# Mutating a minibinder against a Bacillota helix-turn-helix protein

The target was a helix-turn-helix protein from Bacillota.

Target sequence: MRKYCGIIYKKARIDANLTQEQASELLPIPKRTLSAYENGVLLPSGELVCRMIEVYNAKWLWYMHLKNNDPVGKKYLPDINLGRLSANVLRLQKEMADVYKANNSLIEVACDDEISKNEEKKWNIALKEIKELMSACISLMISN

Starting binder sequence: GEEDEDDEDDEEDQEELDNAFNAFVLYSNAKYRLEEYADDDEEFKEEYEEIYNEAKALYDKYAQ

Backbone model:
Amino acid sequence: MRKYCGIIYKKARIDANLTQEQASELLPIPKRTLSAYENGVLLPSGELVCRMIEVYNAKWLWYMHLKNNDPVGKKYLPDINLGRLSANVLRLQKEMADVYKANNSLIEVACDDEISKNEEKKWNIALKEIKELMSACISLMISN
Amino acid sequence: GEEDEDDEDDEEDQEELDNAFNAFVLYSNAKYRLEEYADDDEEFKEEYEEIYNEAKALYDKYAQ
């Protein structure tokens, strides 16, 4: 069946008001190859995704490509919200405050330059807050 | 067929595409939350599982 998430490439093309024929000429690639990317049968190279972003003016596509179609991104990159500007700004403010509250745990570990076994849970909690802030930052940057 | 090249087909394709895309985003987010937070937040584990199951069902419906 499908190996990859292809709808992100199709969504970017349709939002740019381009047909597959028009997009295939601008990228450029064969139309059947573009169809294979959009159906999730083949994965476009990073260079082609950069070209798609330029041609489609799709700021969000780089993150969705890495998060959903790259094994490293699937494992390590946080989820994002492609929502309204106001909601993303408010979320950023909340996540900044949450990281600030966790900052003392980070400083204690940094002072020793070690993560003791008893500190691993506090450290992982702080890293989750940093991931939430990262998610909020990226969501704001690519939703507009 | 023949209608796939018309602009009106693009409008119908766009609504279906938007539904599939939104369902995919919900599924991807629900899966991430279940995998990263549910074991650490036992109080809400059933909620994470329910959200994931609903999002997966929606994604499977629209991604066909």
């Amino acid at each position: 069946m499908r190996k990859y998430c292809g709808i992100i490439y199709k969504k970017a093309r349709i939002d740019a008001n381009l047909t597959q024929e028009q997009a295939s000429e601008l990228l450029p690639i064969p139309k059947r190859t573009l169809s294979a990317y959009e159906n999730g049968v083949l994965l476009p190279s990073g260079e082609l995704v950069c070209r798609m972003i330029e041609v489609y003016n799709a700021k969000w596509l780089w993150y969705m490509h890495l998060k959903n179609n790259d094994p490293v991104g699937k494992k390590y990159l946080p989820d994002i919200n492609l929502g309204r500007l106001s909601a993303n700004v408010l979320r950023l403010q909340k996540e900044m405050a949450d990281v600030y509250k966790a900052n003392n745990s980070l400083i204690e570990v940094a002072c020793d330059d070690e993560i003791s076994k008893n500190e691993e849970k506090k450290w992982n909690i702080a890293l989750k807050e940093i991931k939430e802030l990262m998610s909020a930052c990226i969501s704001l940057m690519i939703s507009n | 067929g023949e209608e796939d090249e018309d602009d009106e087909d693009d409008e119908e394709d766009q609504e279906e595409l938007d539904n599939a895309f939104n369902a995919f985003v919900l599924y991807s987010n629900a899966k991430y939350r279940l995998e990263e937070y549910a074991d650490d937040d036992e109080e809400f584990k059933e909620e994470y599982e329910e959200i994931y199951n609903e999002a997966k069902a929606l994604y499977d419906k629209y991604a066909q």

All structures and binding effects described here were predicted by computation, not measured in a laboratory.

## Arg33Gln

Arg33Gln, in the binder's first helix, lowered predicted affinity relative to the starting sequence, which remained the working design. Arg33 had formed salt bridges with the target's Asp79 and Glu132, despite lying near its Arg91. The mutant could not be placed reliably on the target, perhaps because neutral glutamine cannot form either bridge.

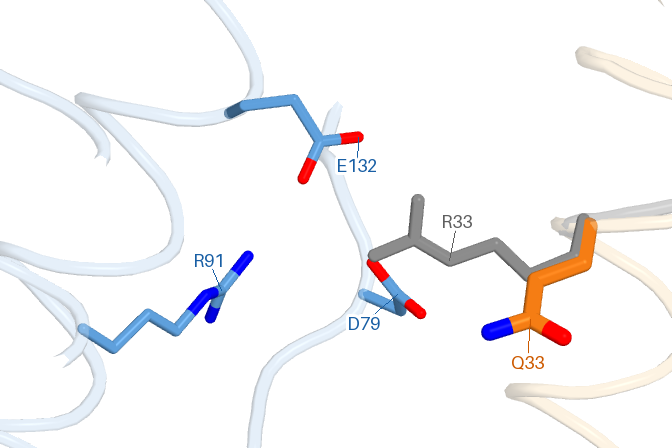
Arg33Gln laid onto the earlier pose, with the old side chain in gray, the new one in orange, and target Asp79, Arg91 and Glu132 in blue. Dashes in these pictures mark polar contacts in a single prediction; the description keeps to bonds found in a majority of the models.

## Gln14Tyr/Arg33Glu

With Gln14Tyr/Arg33Glu, predicted affinity fell. The binder's Gln14 had rested against target Ile14, but the mutant's position was too uncertain to show what tyrosine did there. Glutamate at 33 would probably repel the two acids that arginine had paired with, although the mutations' effects could not be separated. Neither was kept.

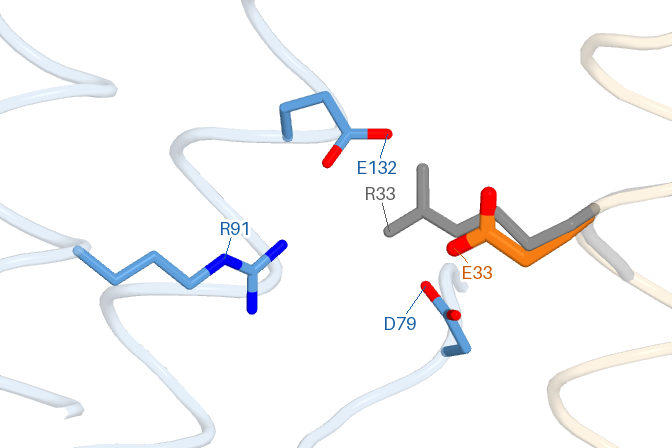
Arg33Glu laid onto the earlier pose, with target Asp79, Arg91 and Glu132.

## Tyr32Phe

Tyr32Phe brought a predicted loss and was set aside. Tyr32, on the first helix, had lain against the target's Pro78 and Asp79, whereas the mutant had no dependable binding position. Phenylalanine lacks only the hydroxyl, which suggests that this group mattered, though the contacts did not show why.

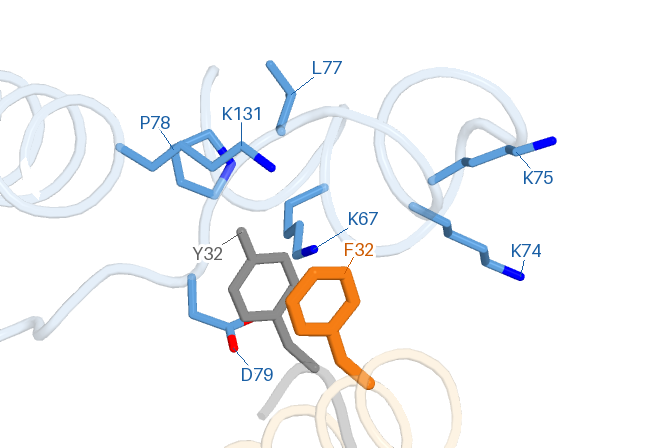
Tyr32Phe among target residues including Leu77, Pro78 and Asp79.

## Phe21Glu

Predicted affinity fell with Phe21Glu, so the working design stood. The first-helix ring of Phe21 had nestled among the target's Ile8, Lys11, Trp60, Met64 and Leu82, a largely hydrophobic patch. No trustworthy complex emerged for the mutant, plausibly because glutamate offers less nonpolar surface and is costly to withdraw from water.

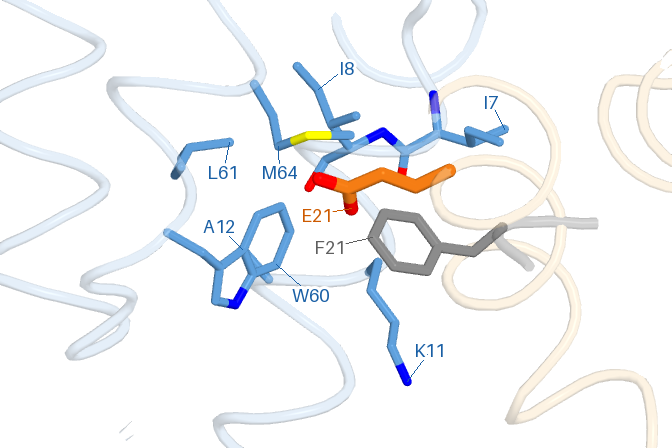
Phe21Glu laid onto the earlier pose, with target residues including Ile8, Lys11, Trp60 and Met64.

## Asp18Pro

The Asp18Pro design showed a predicted loss and was dropped. Asp18 had made a salt bridge with target Lys11, while sitting near the like-charged target Asp15. The new contacts were uncertain, but proline has neither a charge nor a backbone amide hydrogen, so it may have both cost the bridge and distorted the first helix.

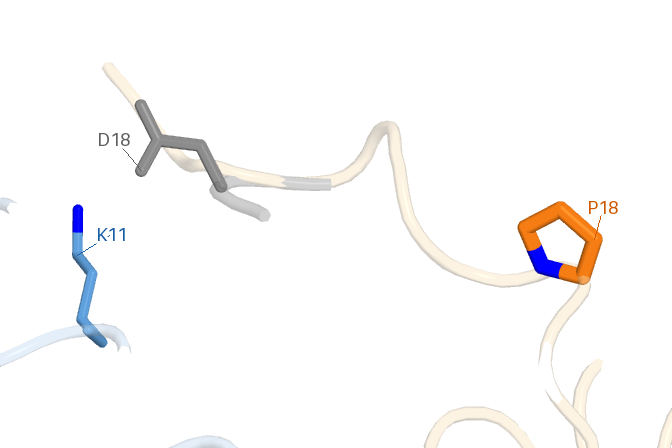
Asp18Pro laid onto the earlier pose, beside target Lys11.

## Arg33Tyr

Arg33Tyr reduced predicted affinity and was not retained. How this design would sit on the target was unclear. Tyrosine is large and can donate a hydrogen bond, but these properties apparently could not replace a positive charge between the target's Asp79 and Glu132.

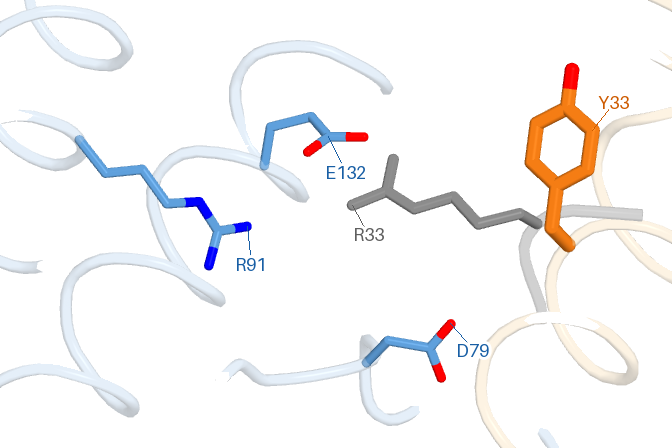
Arg33Tyr with target Asp79, Arg91 and Glu132.

## Asp18Glu/Arg33His

Together, Asp18Glu/Arg33His gave a predicted loss, leaving the working design unchanged. Glutamate preserved the charge that had paired with target Lys11, on a longer side chain. Histidine is shorter than arginine and mostly neutral, so it was probably a poor partner for the target's Asp79 and Glu132. With two mutations and no reliable complex, neither could be blamed alone.

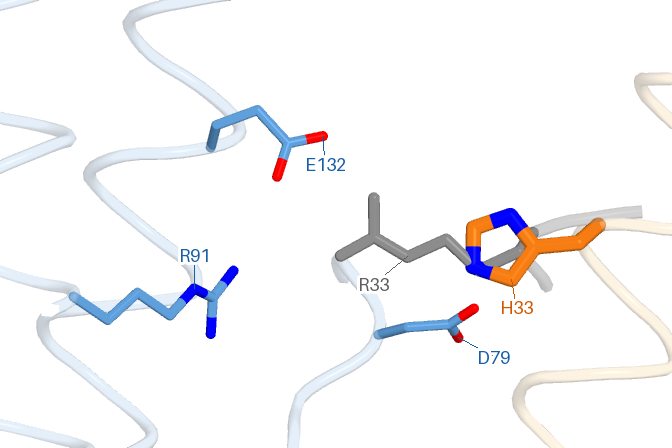
Arg33His with target Asp79, Arg91 and Glu132.

## Phe21Gln

For Phe21Gln, predicted affinity fell, and phenylalanine stayed. The mutant found no convincing fit to replace the ring's contacts around target Trp60 and Leu82. Because neutral glutamine lost ground as glutamate had, the likely common cause was removal of the large hydrophobic ring.

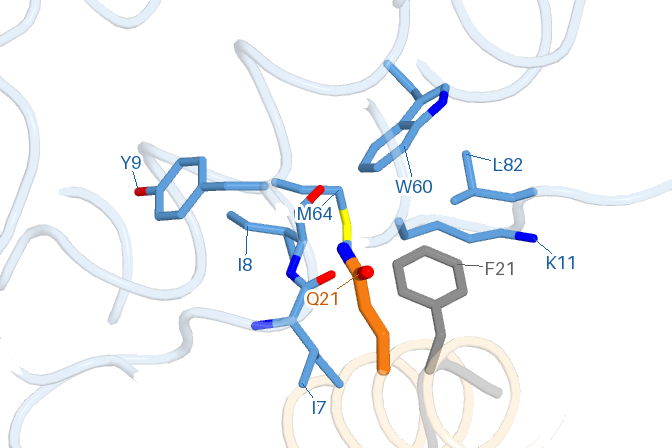
Phe21Gln laid onto the earlier pose, with target residues including Ile8, Trp60, Met64 and Leu82.

## Phe24Glu

Phe24Glu led to a predicted loss and was discarded. One helical turn beyond Phe21, Phe24 had touched the target's Cys5, Ile7, Met64 and Asn68. Glutamate's contacts could not be assigned, but a carboxylate probably suited this uncharged, partly hydrophobic surface poorly.

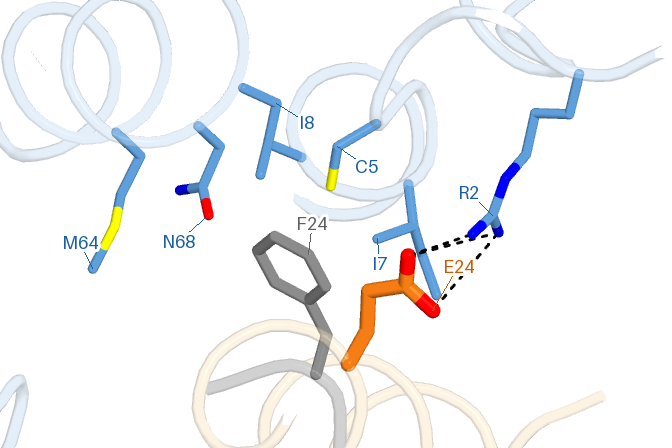
Phe24Glu with target residues including Cys5, Ile7, Met64 and Asn68.

## Asp40Ile

With Asp40Ile, predicted affinity rose sharply, and this became the working design. Asp40, at the end of the first helix, had made no lasting contact with the target. Isoleucine settled against the target's Asn124, Ile125 and Lys128, probably extending the interface by giving Ile125 and the neighboring side-chain carbons a nonpolar partner.

Elsewhere, the binder's Asp9, Tyr32 and Arg33 gained close contacts with target Gln20, Leu77 and Asp79, respectively, while Phe24 lost touch with target Met64.

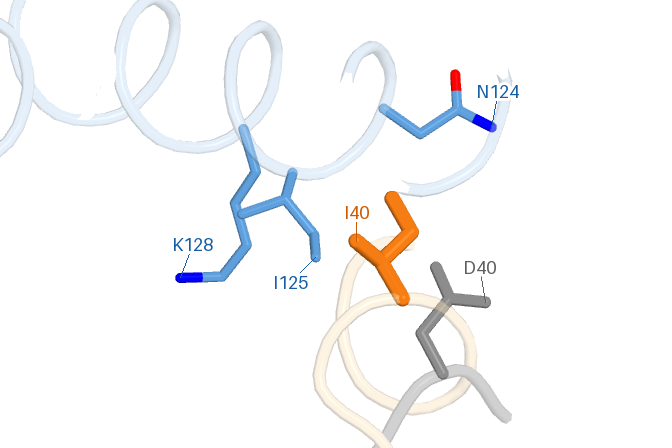
Asp40Ile with target Asn124, Ile125 and Lys128.

## Gln14Arg/Glu36Thr

Adding Gln14Arg/Glu36Thr produced a predicted gain, and both first-helix mutations were carried forward. In the working design, Gln14 had only grazed the target's Lys11, Ile14 and Asp15. The longer arginine lay against target Ile14 and hydrogen-bonded to target Asn17. Thr36 brushed target Lys131, whereas Glu36 had lacked a consistent partner.

Meanwhile, the binder's Asp9 and Ile40 lost contact with target Gln20 and Lys128, respectively, and Tyr37 lost a hydrogen bond to target Glu132. Arginine's reach may have helped, but neither mutation was tested alone.

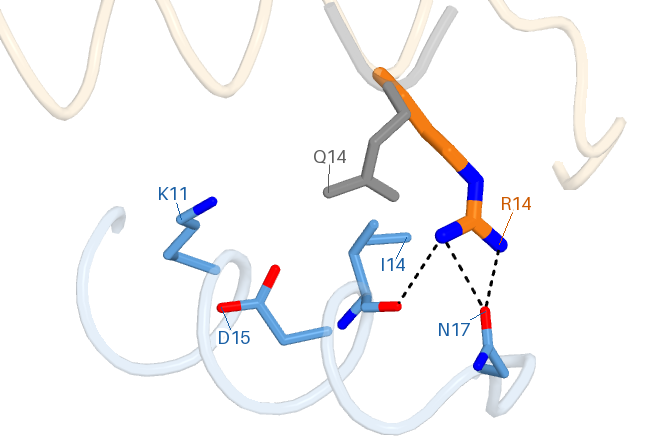
Gln14Arg with target Lys11, Ile14, Asp15 and Asn17.

## Phe24Val

Phe24Val raised predicted affinity and joined the working design. Phenylalanine had contacted the target's Cys5, Ile7 and Asn68, while valine reached only Cys5. However, the binder's Ala20 now met target Ile7, Val25 met target Met64, and Tyr32 met target Tyr76. Leu17 parted from target Ile7, and Ser28 gave up its hydrogen bond to target Asn68.

The smaller side chain may have let the helix settle more favorably. Unlike glutamate at this position, valine reduced bulk while staying nonpolar.

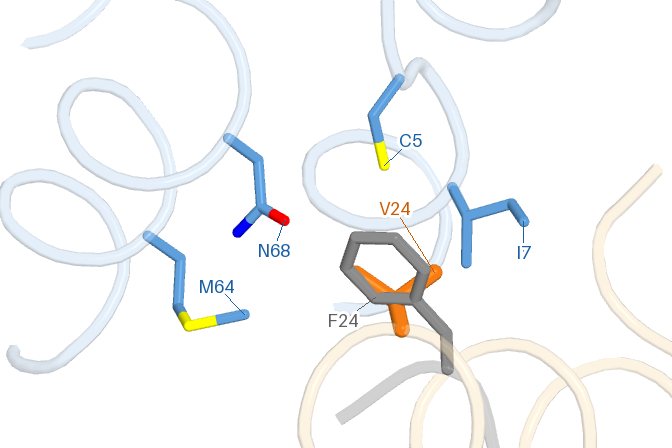
Phe24Val with target Cys5, Ile7, Met64 and Asn68.

## Gly1Trp/Tyr37Arg

Gly1Trp/Tyr37Arg caused a large predicted loss and was rejected. Neither residue at the binder's N-terminus engaged the target steadily. Tyr37, on the first helix, had lain across the target's Lys128, Lys131 and Glu132, but arginine only skimmed Glu132, and Tyr32 lost its contact with target Tyr76. Trading a ring for a positive charge near two lysines was a plausible cause, though Trp1 may have contributed.

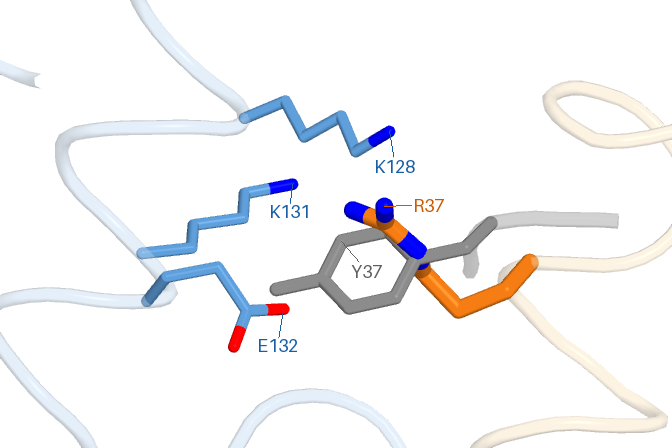
Tyr37Arg with target Lys128, Lys131 and Glu132.

## Asp4Ser

Asp4Ser left predicted affinity essentially unchanged and was not adopted. In the binder's N-terminal loop, neither aspartate nor serine held a contact with the target, so removing the charge probably mattered little.

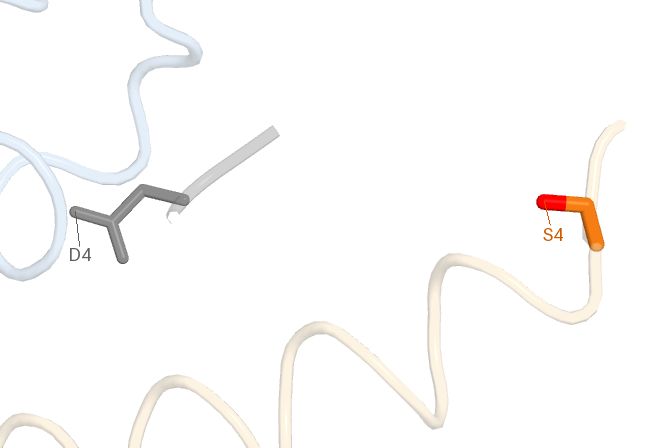
Asp4Ser, with the old binder laid onto the new pose and no target residue close enough to draw.

## Glu42Asp

Predicted affinity stayed about level with Glu42Asp, and the working design kept glutamate. In the loop after the first helix, Glu42 had no regular partner, whereas aspartate formed a salt bridge with target Lys121. Such a pair may add little when water competes for both charges.

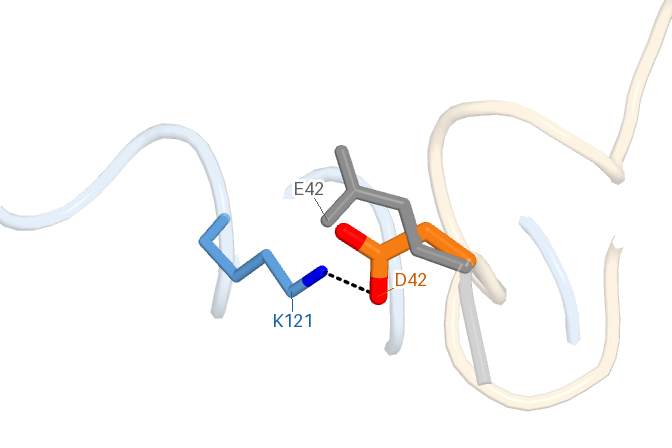
Glu42Asp beside target Lys121.

## Val25Ile

Val25Ile made no appreciable difference to predicted affinity, so valine remained. On the first helix, Val25 had touched target Met64, and isoleucine reached target Leu82 as well. The site appeared to have room for an extra carbon without rewarding it.

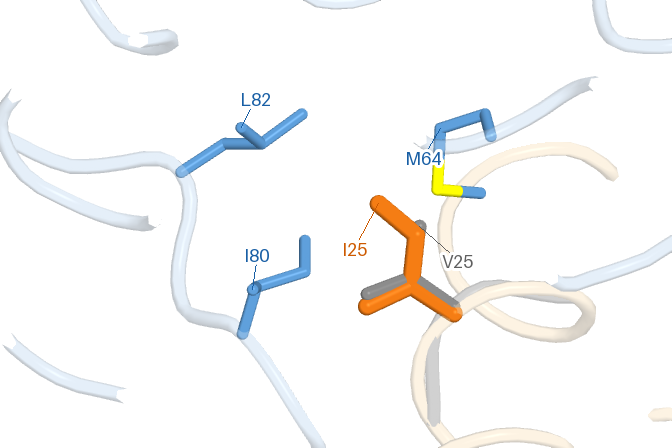
Val25Ile with target Met64, Ile80 and Leu82.

## Asp4His

The Asp4His design had about the same predicted affinity and was not taken forward. Like aspartate and serine, histidine made no sustained target contact, consistent with a tolerant loop position outside the interface.

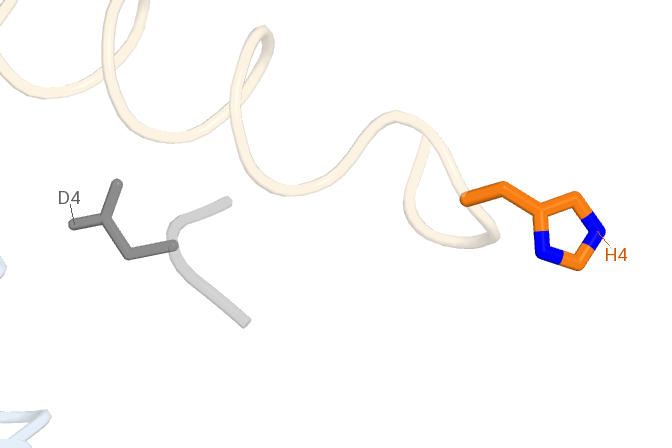
Asp4His, with the old binder laid onto the new pose and no target residue near enough to show.

## Ile40Val

With Ile40Val, predicted affinity held roughly steady, and isoleucine was retained. Valine preserved the contacts with target Asn124 and Ile125 and added target Lys128, while the backbone of the binder's Gln64 lost a hydrogen bond to target Arg2. Either branched hydrophobic residue seemed able to cover this patch.

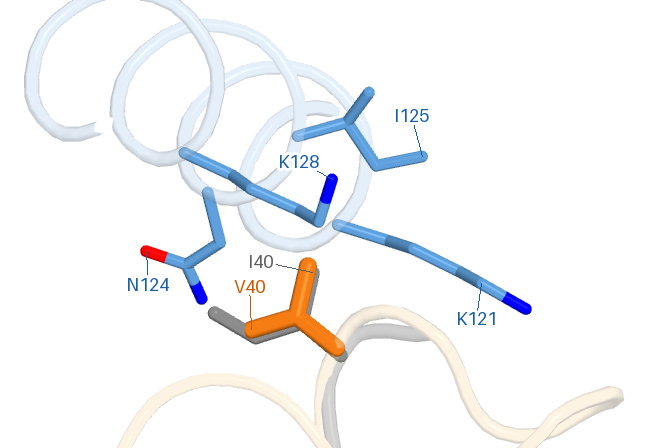
Ile40Val with target Lys121, Asn124, Ile125 and Lys128.

## The final design and what the predictions favor

The best design overall carried Gln14Arg/Phe24Val/Glu36Thr/Asp40Ile and showed a large predicted gain over the start, with a confidently modelled interface.

Final binder sequence: GEEDEDDEDDEEDREELDNAFNAVVLYSNAKYRLETYADIDEEFKEEYEEIYNEAKALYDKYAQ

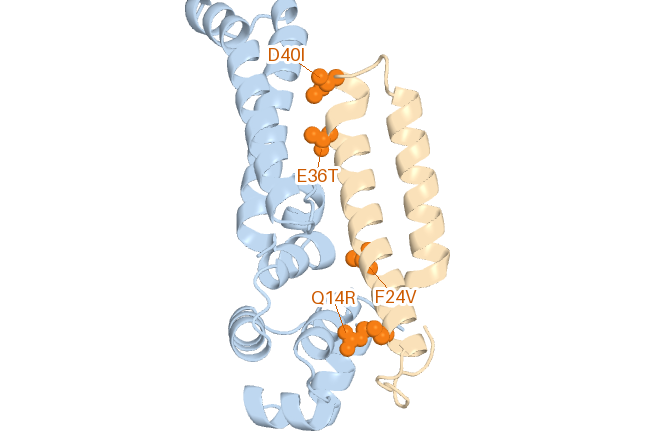
The whole final complex, with the target in pale blue, the binder in pale orange, and side chains that differ from the start as orange spheres.

The predictions favored a binder that engaged this target mainly through its first helix. Its hydrophobic center was the ring of Phe21, set among target Ile7, Ile8, Trp60 and Leu82 and flanked by Leu17 and Ala20. Position 24 did best with a small nonpolar valine, and position 25 accepted valine or isoleucine. Nearby in the final model, Arg14 and Asp18 formed salt bridges with target Asp15 and Lys11, respectively, although Arg14's benefit was seen only together with Thr36.

Farther along, the favored residues were tyrosine at 32 against target Tyr76 through Asp79, arginine at 33 between target Asp79 and Glu132, and a branched hydrophobic residue at 40 beside target Ile125. Tyrosine at 37 was probably worth keeping too.

The predictions argued against polar replacements for Phe21, a negative charge at 24, proline at 18, removing the hydroxyl of Tyr32, or giving up Arg33. The loop mutations at binder positions 4 and 42 offered no clear predicted benefit.